The starting design was a nanobody (VHH) modelled against a DUF1905 domain-containing protein from Sulfolobales, lying across several of the target's strands and their adjoining loops. All structures and binding outcomes here are computational predictions, not measurements.

Target sequence: MMELQQVVIPKITVSKMRKKSGELYYTYLPQSFTAYLEGKKWNVIATVNDKEVPLGPRSPFRHGRNLIITLPLAYKDLWESLLGKEIDLIFLKI

Starting nanobody: EVQLVESGGGLVQPGGSLRLSCAASGFTIDDGIMGWFRQAPGQEREFVAAIFTDEGVADYSDSAEGRFTISRDNAKNTVYLQMNSLKPEDTGVYFCARILDYSNYDEADVWGQGTQVTVSS

Folding the sequences together gives this model.
């Protein structure tokens, strides 16, 4: 018995929030996926113009009524260049 | 069983420093939000600091900013609060928490028992 599971979420907007120690880059996750994604750790890959950027293992965080996923600061210059623009996210079951 | 255990509190003179520790067990701290709160007698518990443990980004109350530093050590599954330039107003019981929602300080599902910090001249 084999189960292969991934979730592709297209057209997700890159956002930034300011915290006292620095900035955090993130995307809001569509509410239709909340029950599936919440409470689990995923290997996440961003697709930017058909190029894959591995984000590594991470879990969604609650932000009010929404979930967010953080974008790694290792690629800070990339996320800054993409603010307000759309990317795709691939969530891979760990 | 999920637990948080604080330590490092004590009596200190104004201007002094303390380092609080919060040892977590029953879960790993490395992809969540961990925080410190404090409560003086007769007061409501108030937010002090939080850290997004995946990227190491931290937030602080206005009274803590510039004097306190939250940090984490994944190898020890422990969160720290370095408190410098302590004032009598910082006196209270300090609690560590696992925060569920960073926009609502009161939404934590695990709390420690607290450690007493007393700053007196």

Numbering is sequential along each chain rather than by an antibody scheme. In CDR1, D30 and D31 paired with target K41, and I33 rested on target F61. In CDR2, F52 and V57 lay against target K19 and L24, D54 and E55 formed salt bridges with target R58, and A58 and D59 hydrogen-bonded to the target's K20–S21 loop. Framework residues Y60, D62 and E65 gathered around target K20, while CDR3 residues D101 to S103 followed the target from R62 to G64. This design served as the first lead.

## Variant 1: E55D and A58E

Binder E55 had contacted target L24, P72 and L73 besides pairing with R58, and the A58 backbone had bonded to target S21. Together, the substitutions were computed to be strongly unfavorable. No reliable pose emerged. Aspartate may be too short for the glutamate's contacts, but the two effects could not be separated.

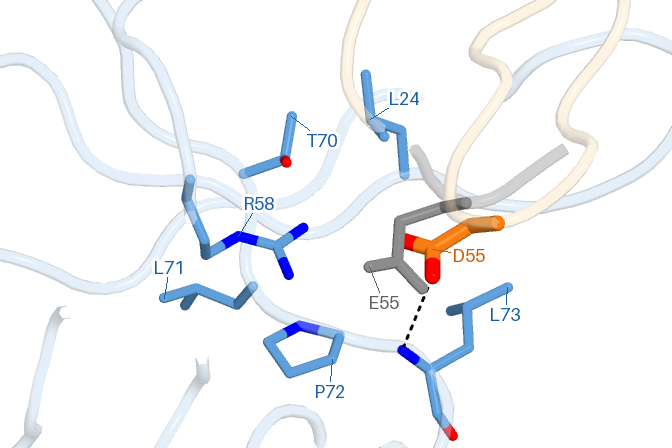
E55D near target L24, R58, T70, L71, P72 and L73, with the old side chain gray, the new one orange and target residues blue. Here and below, any dashes link polar atoms that lie close in one sampled model; the text counts only contacts that most of the models share.

## Variant 2: D59L

Leucine replaced an aspartate that lay against target K19 and hydrogen-bonded to the K20 backbone. The change was computed to be highly unfavorable, and the binder's placement became uncertain. Leucine's side chain cannot hydrogen-bond, which probably matters beside these lysines.

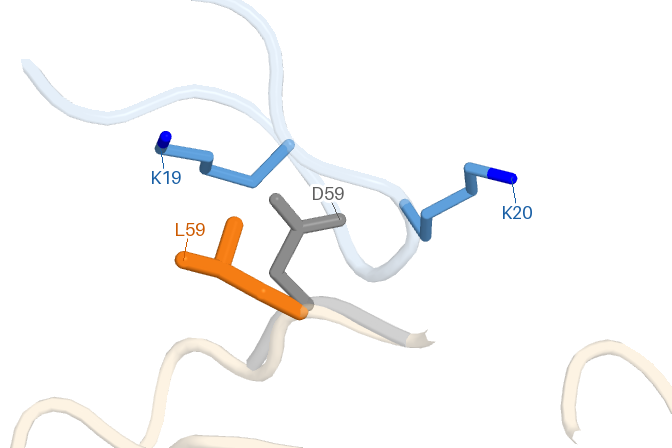
D59L overlaid on the earlier pose, with target K19 and K20.

## Variant 3: I33W

Binder I33, which touched target F61, was enlarged to tryptophan. Predicted binding was essentially unchanged. W33 also reached target K19 and L24, but binder D54 lost its hydrogen bond to target T70, so gains and losses may have cancelled.

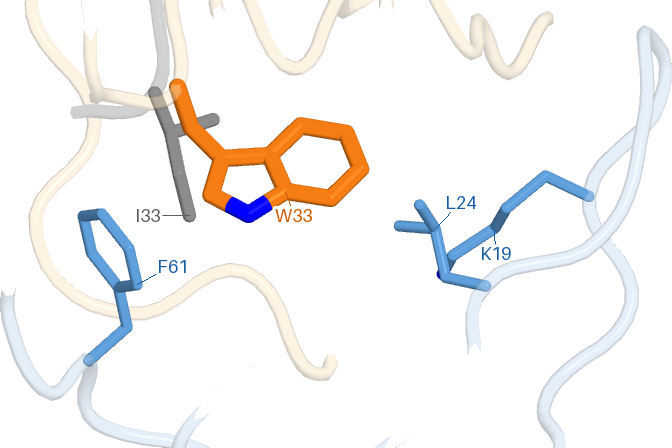
I33W with target K19, L24 and F61.

## Variant 4: F52W

Tryptophan replaced the CDR2 phenylalanine that sat against target K19, L24 and F61. This was computed to be about neutral. W52 kept the L24 and F61 contacts, though not K19, suggesting that either aromatic ring can cover this hydrophobic patch.

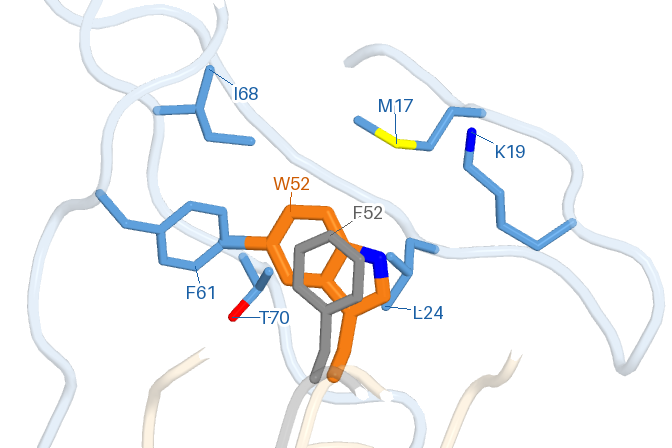
F52W among target M17, K19, L24, F61, I68 and T70.

## Variant 5: E55D and V57K

Binder E55, a partner of target R58, was shortened, while V57, which leaned on target K19 and L24, became lysine. The pair was computed to be very unfavorable. The complex could not be modelled with confidence. A positive charge near target K19 and a shorter reach toward R58 could each have contributed.

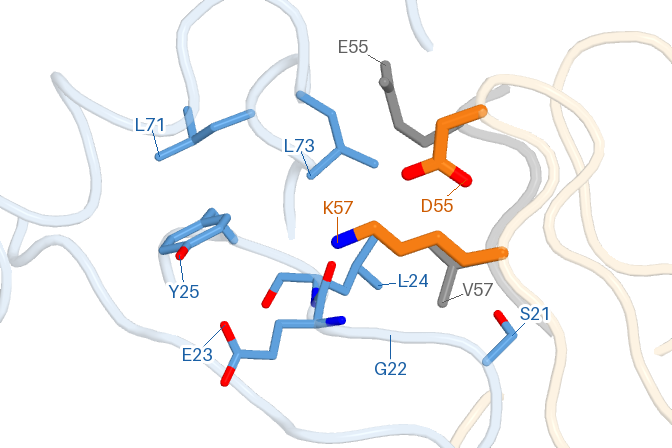
E55D and V57K overlaid on the earlier pose, with target S21, G22, E23, L24, Y25, L71 and L73.

## Variant 6: V57N

The valine against target K19 and L24 was changed alone, to asparagine. A large unfavorable effect was computed, with no dependable pose. A polar amide probably suits the leucine and the lysine's hydrocarbon stem poorly.

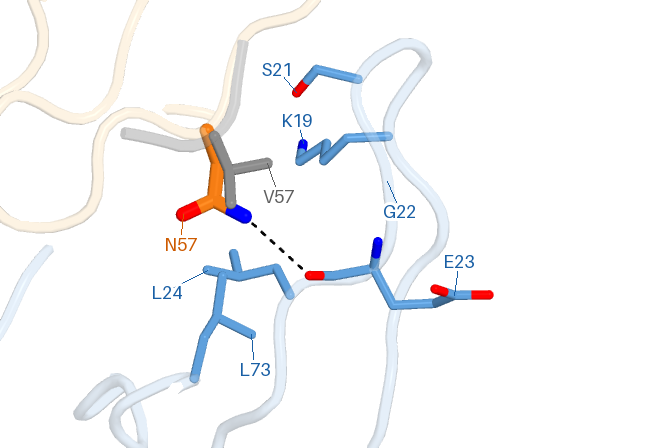
V57N near target K19, S21, G22, E23, L24 and L73.

## Variant 7: V57Y

Tyrosine took the place of the same valine beside target K19 and L24. It was computed to be strongly unfavorable. Y57 added contacts with target G22 and E23, but the backbones of binder A58 and target S21 lost their hydrogen bond. The bulky ring may have pried them apart.

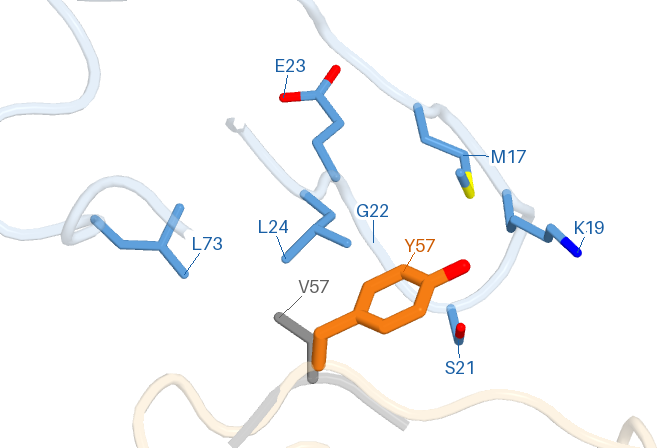
V57Y with target M17, K19, S21, G22, E23, L24 and L73.

## Variant 8: L100D

In CDR3, L100 only grazed target R62 and was replaced with aspartate. The computed effect was negligible. D100 remained just as marginal, apparently too poorly placed to benefit from the arginine's opposite charge.

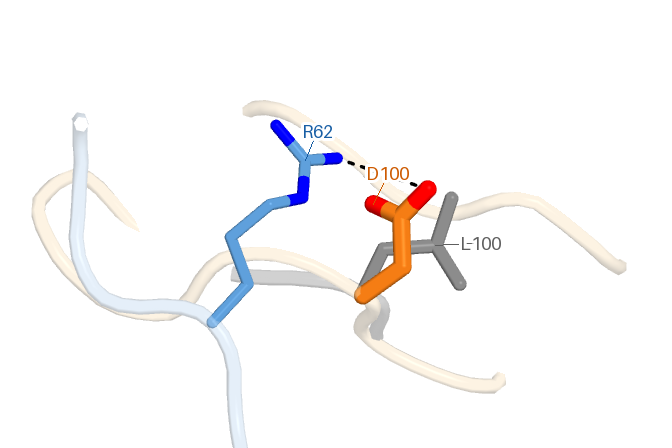
L100D beside target R62.

## Variant 9: V57D

Aspartate was placed where binder V57 met target K19 and L24. The substitution was computed to be very unfavorable and left the pose unresolved. Any attraction to the lysine was probably outweighed by the cost of shielding a carboxylate from water.

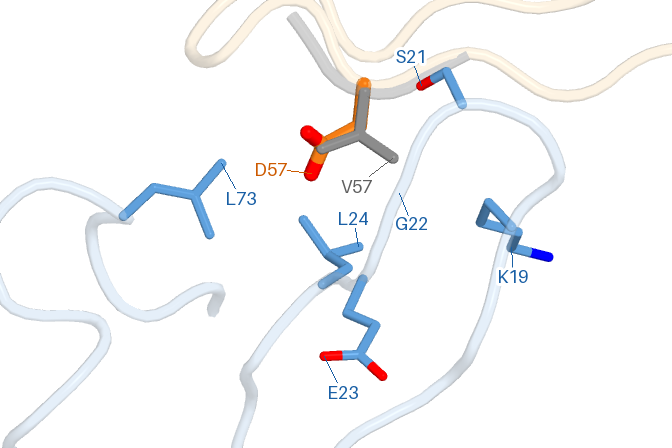
V57D overlaid on the earlier pose, with target K19, S21, G22, E23, L24 and L73.

## Variant 10: E55H

Histidine replaced the glutamate that paired with target R58 and bonded to the L73 backbone. This was computed to be highly unfavorable. H55 touched only target L24, and binder D31 also lost its salt bridge with target K41. The ring likely lacked both the charge and the reach of glutamate.

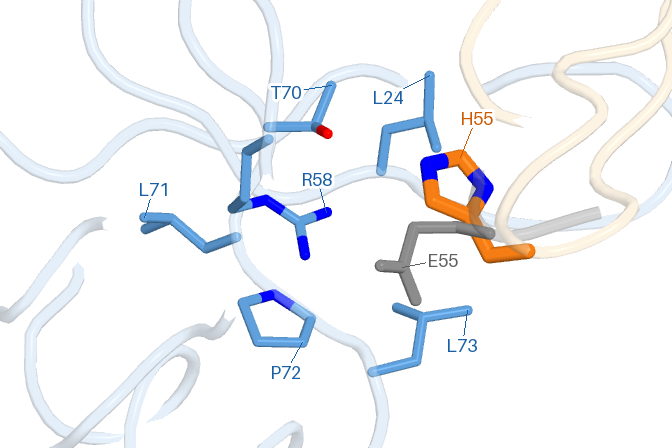
E55H near target L24, R58, T70, L71, P72 and L73.

## Variant 11: E55M

The same glutamate, which also lay along target L24, P72 and L73, became methionine. The result was computed to be unfavorable, though less so than histidine. M55 nestled against target L24, T70 and L73 without the salt bridge or hydrogen bond, suggesting that nonpolar contact replaces only part of glutamate's role.

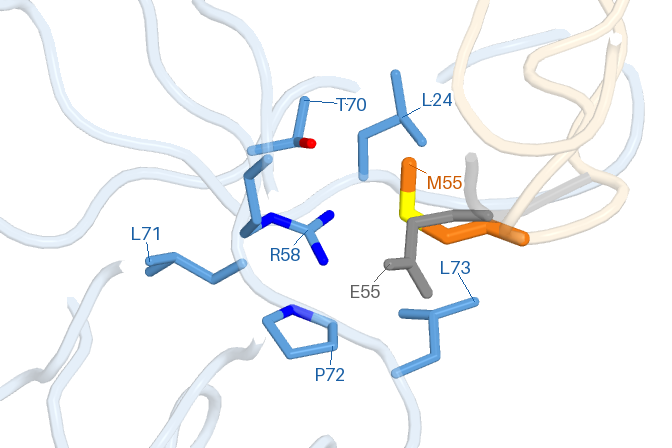
E55M near target L24, R58, T70, L71, P72 and L73.

## Variant 12: G32Y and F52D

Binder G32 had scarcely reached target F61, whereas F52 had covered it along with K19 and L24. The double substitution was computed to be strongly unfavorable, leaving the starting design as the current lead. No trustworthy pose was obtained. A charge on the hydrophobic patch is a plausible cause, as is crowding by the tyrosine.

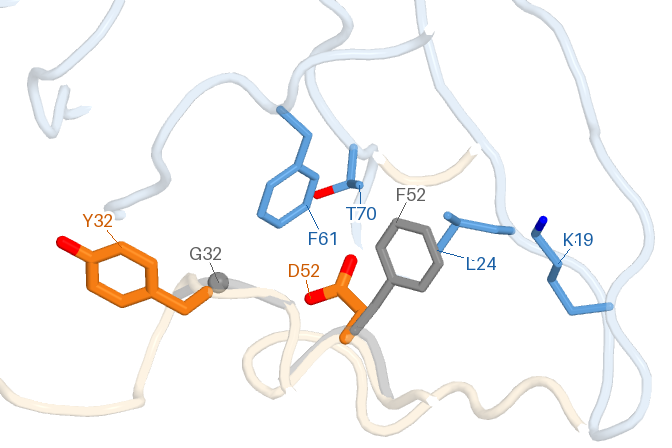
F52D and G32Y overlaid on the earlier pose, with target K19, L24, F61 and T70.

## Variant 13: Y102F

Binder Y102 had touched target M17, K19 and H63, hydrogen-bonding to the histidine. Removing its hydroxyl was computed to be favorable, and this variant became the current lead. F102 contacted target M17, F61, R62, H63 and I68, and its backbone bonded to that of R62. Binder Y105 also gained a hydrogen bond to target K19. CDR3 appears to have settled more closely along the strand.

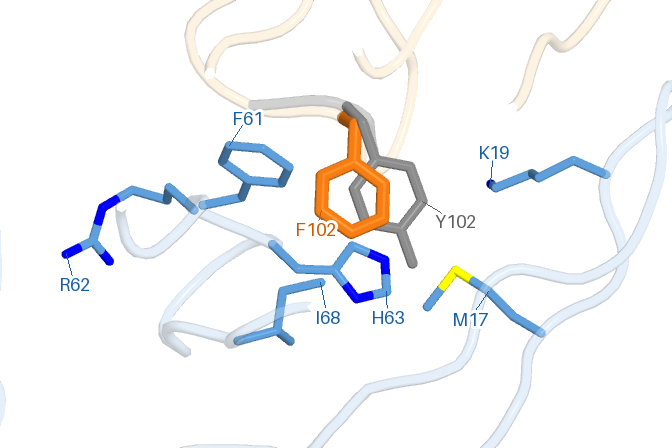
Y102F among target M17, K19, F61, R62, H63 and I68.

## Variant 14: D31E and Y105F

In the current lead, D31 paired with target K41 and hydrogen-bonded to S59, while Y105 bonded to target K19. These two conservative substitutions were computed to be very unfavorable. E31 kept the salt bridge but lost S59, and F105 made no lasting contact. Either missing hydrogen bond could be responsible.

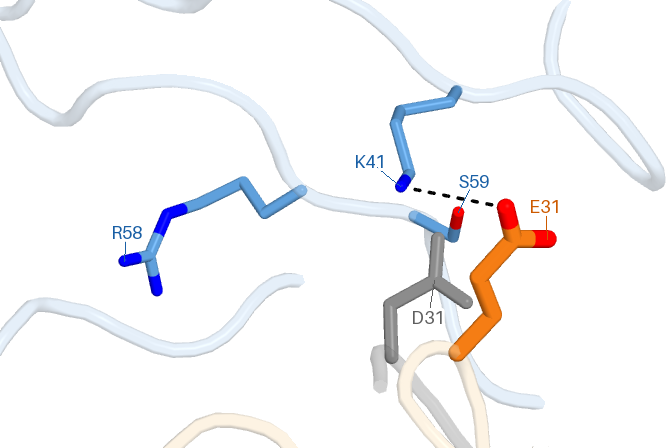
D31E with target K41, R58 and S59.

## Variant 15: Y105D

Binder Y105, the hydrogen-bond partner of target K19, was changed alone to aspartate. The computed effect was large and unfavorable. D105 had no stable target contact, and binder D54 and F102 no longer rested on target F61 and R62, respectively. Reaching the lysine probably matters more here than complementing its charge.

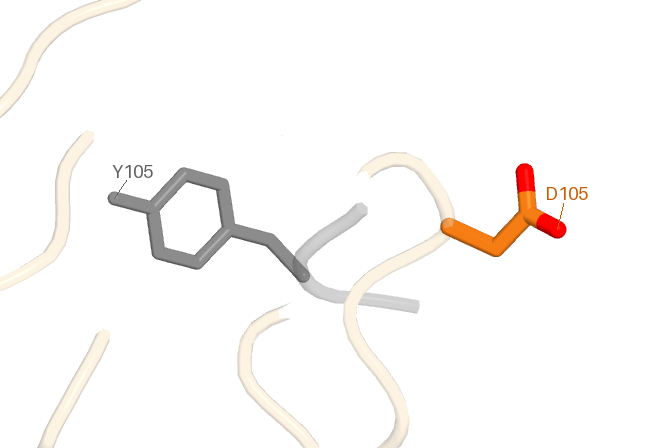
Y105D with the old binder overlaid on the new pose and no target residue near enough to draw.

## Variant 16: F102N

Asparagine replaced the phenylalanine lying among target M17, F61, R62, H63 and I68. Computed to be favorable, it was carried forward in the current lead. N102 preserved the backbone bond to target R62 and added hydrogen bonds to K19 and H63, which plausibly more than made up for the missing ring.

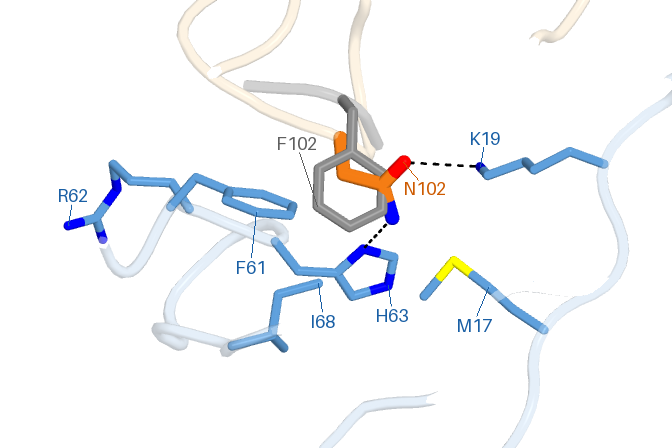
F102N among target M17, K19, F61, R62, H63 and I68.

## Variant 17: V57K

Lysine alone was substituted for the valine against target K19 and L24. It was computed to be highly unfavorable, and no convincing pose resulted. Its length and repulsion from K19 are likely causes, so it might have sufficed to explain variant 5.

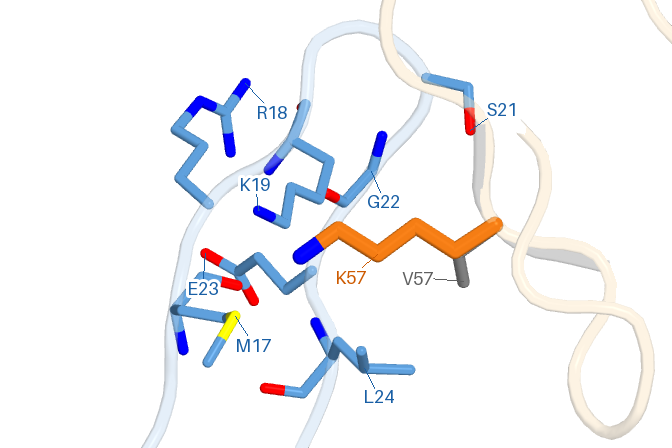
V57K overlaid on the earlier pose, with target M17, R18, K19, S21, G22, E23 and L24.

## Variant 18: D31T and G32S

Binder D31 had engaged target K41 and S59, while G32 had no consistent partner. The pair was computed to be favorable and joined N102 in the current lead. T31 gave up the salt bridge but lay against target K41 and R58 and still bonded to S59; S32 only brushed target F61. New hydrogen bonds linked binder T28 to target K41 and the binder L100 backbone to that of target R62. The loops may have seated better, though neither substitution can be credited alone.

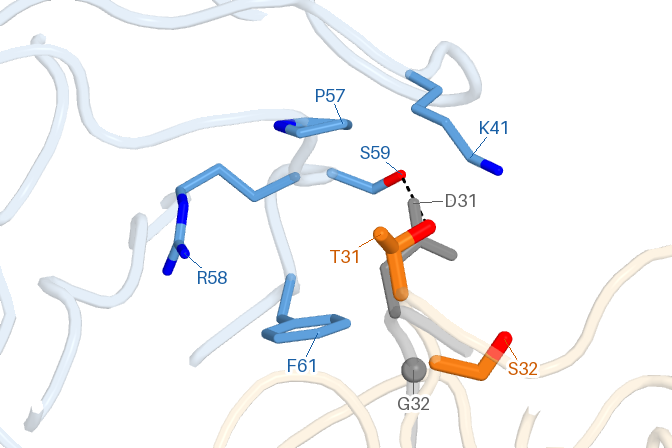
D31T and G32S with target K41, P57, R58, S59 and F61.

## Variant 19: N102Y

Tyrosine was restored where binder N102 hydrogen-bonded to target K19, H63 and the R62 backbone. The change was computed to be roughly neutral, and N102 was retained. Y102 traded the K19 and H63 hydrogen bonds for broader packing and, unlike the original tyrosine, bonded to the R62 backbone. Loop placement may therefore matter more here than side-chain identity.

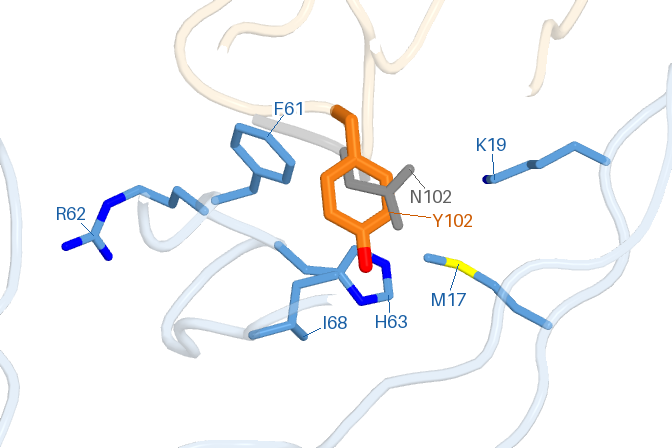
N102Y among target M17, K19, F61, R62, H63 and I68.

## The best design and the target's preferences

The best design, variant 18, carried D31T, G32S and Y102N, and its binding was computed to be far more favorable than that of the start.

Final nanobody: EVQLVESGGGLVQPGGSLRLSCAASGFTIDTSIMGWFRQAPGQEREFVAAIFTDEGVADYSDSAEGRFTISRDNAKNTVYLQMNSLKPEDTGVYFCARILDNSNYDEADVWGQGTQVTVSS

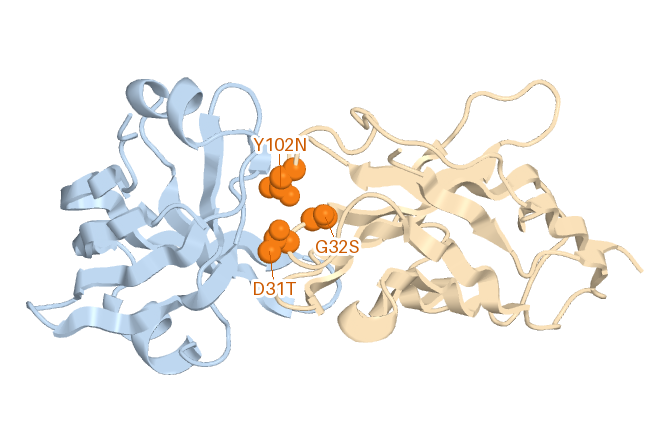
The final complex, with the target pale blue, the binder pale orange and side chains differing from the start as orange spheres.

The predictions favor a binder that covers target L24 and F61 with nonpolar side chains and meets the surrounding lysines and arginines with acidic and polar ones. CDR2 carries much of this: an aromatic residue at 52, compact valine at 57, glutamate at 55 for target R58 and the L73 backbone, and aspartate at 59 for target K19 and K20. Binder D30, D54, D62, E65 and E107 supply further modelled salt bridges.

In CDR1, the predictions favor the small polar pair T31 and S32. In CDR3, they favor backbone pairing with target R62, which asparagine or an aromatic residue at 102 can support, and a tyrosine at 105 that reaches target K19. Tryptophan at 33 or 52 and aspartate at 100 brought no computed gain. The predictions argue against polar, charged or bulky residues at 57, and against giving up the hydrogen bonds made at 55, 59 and 105.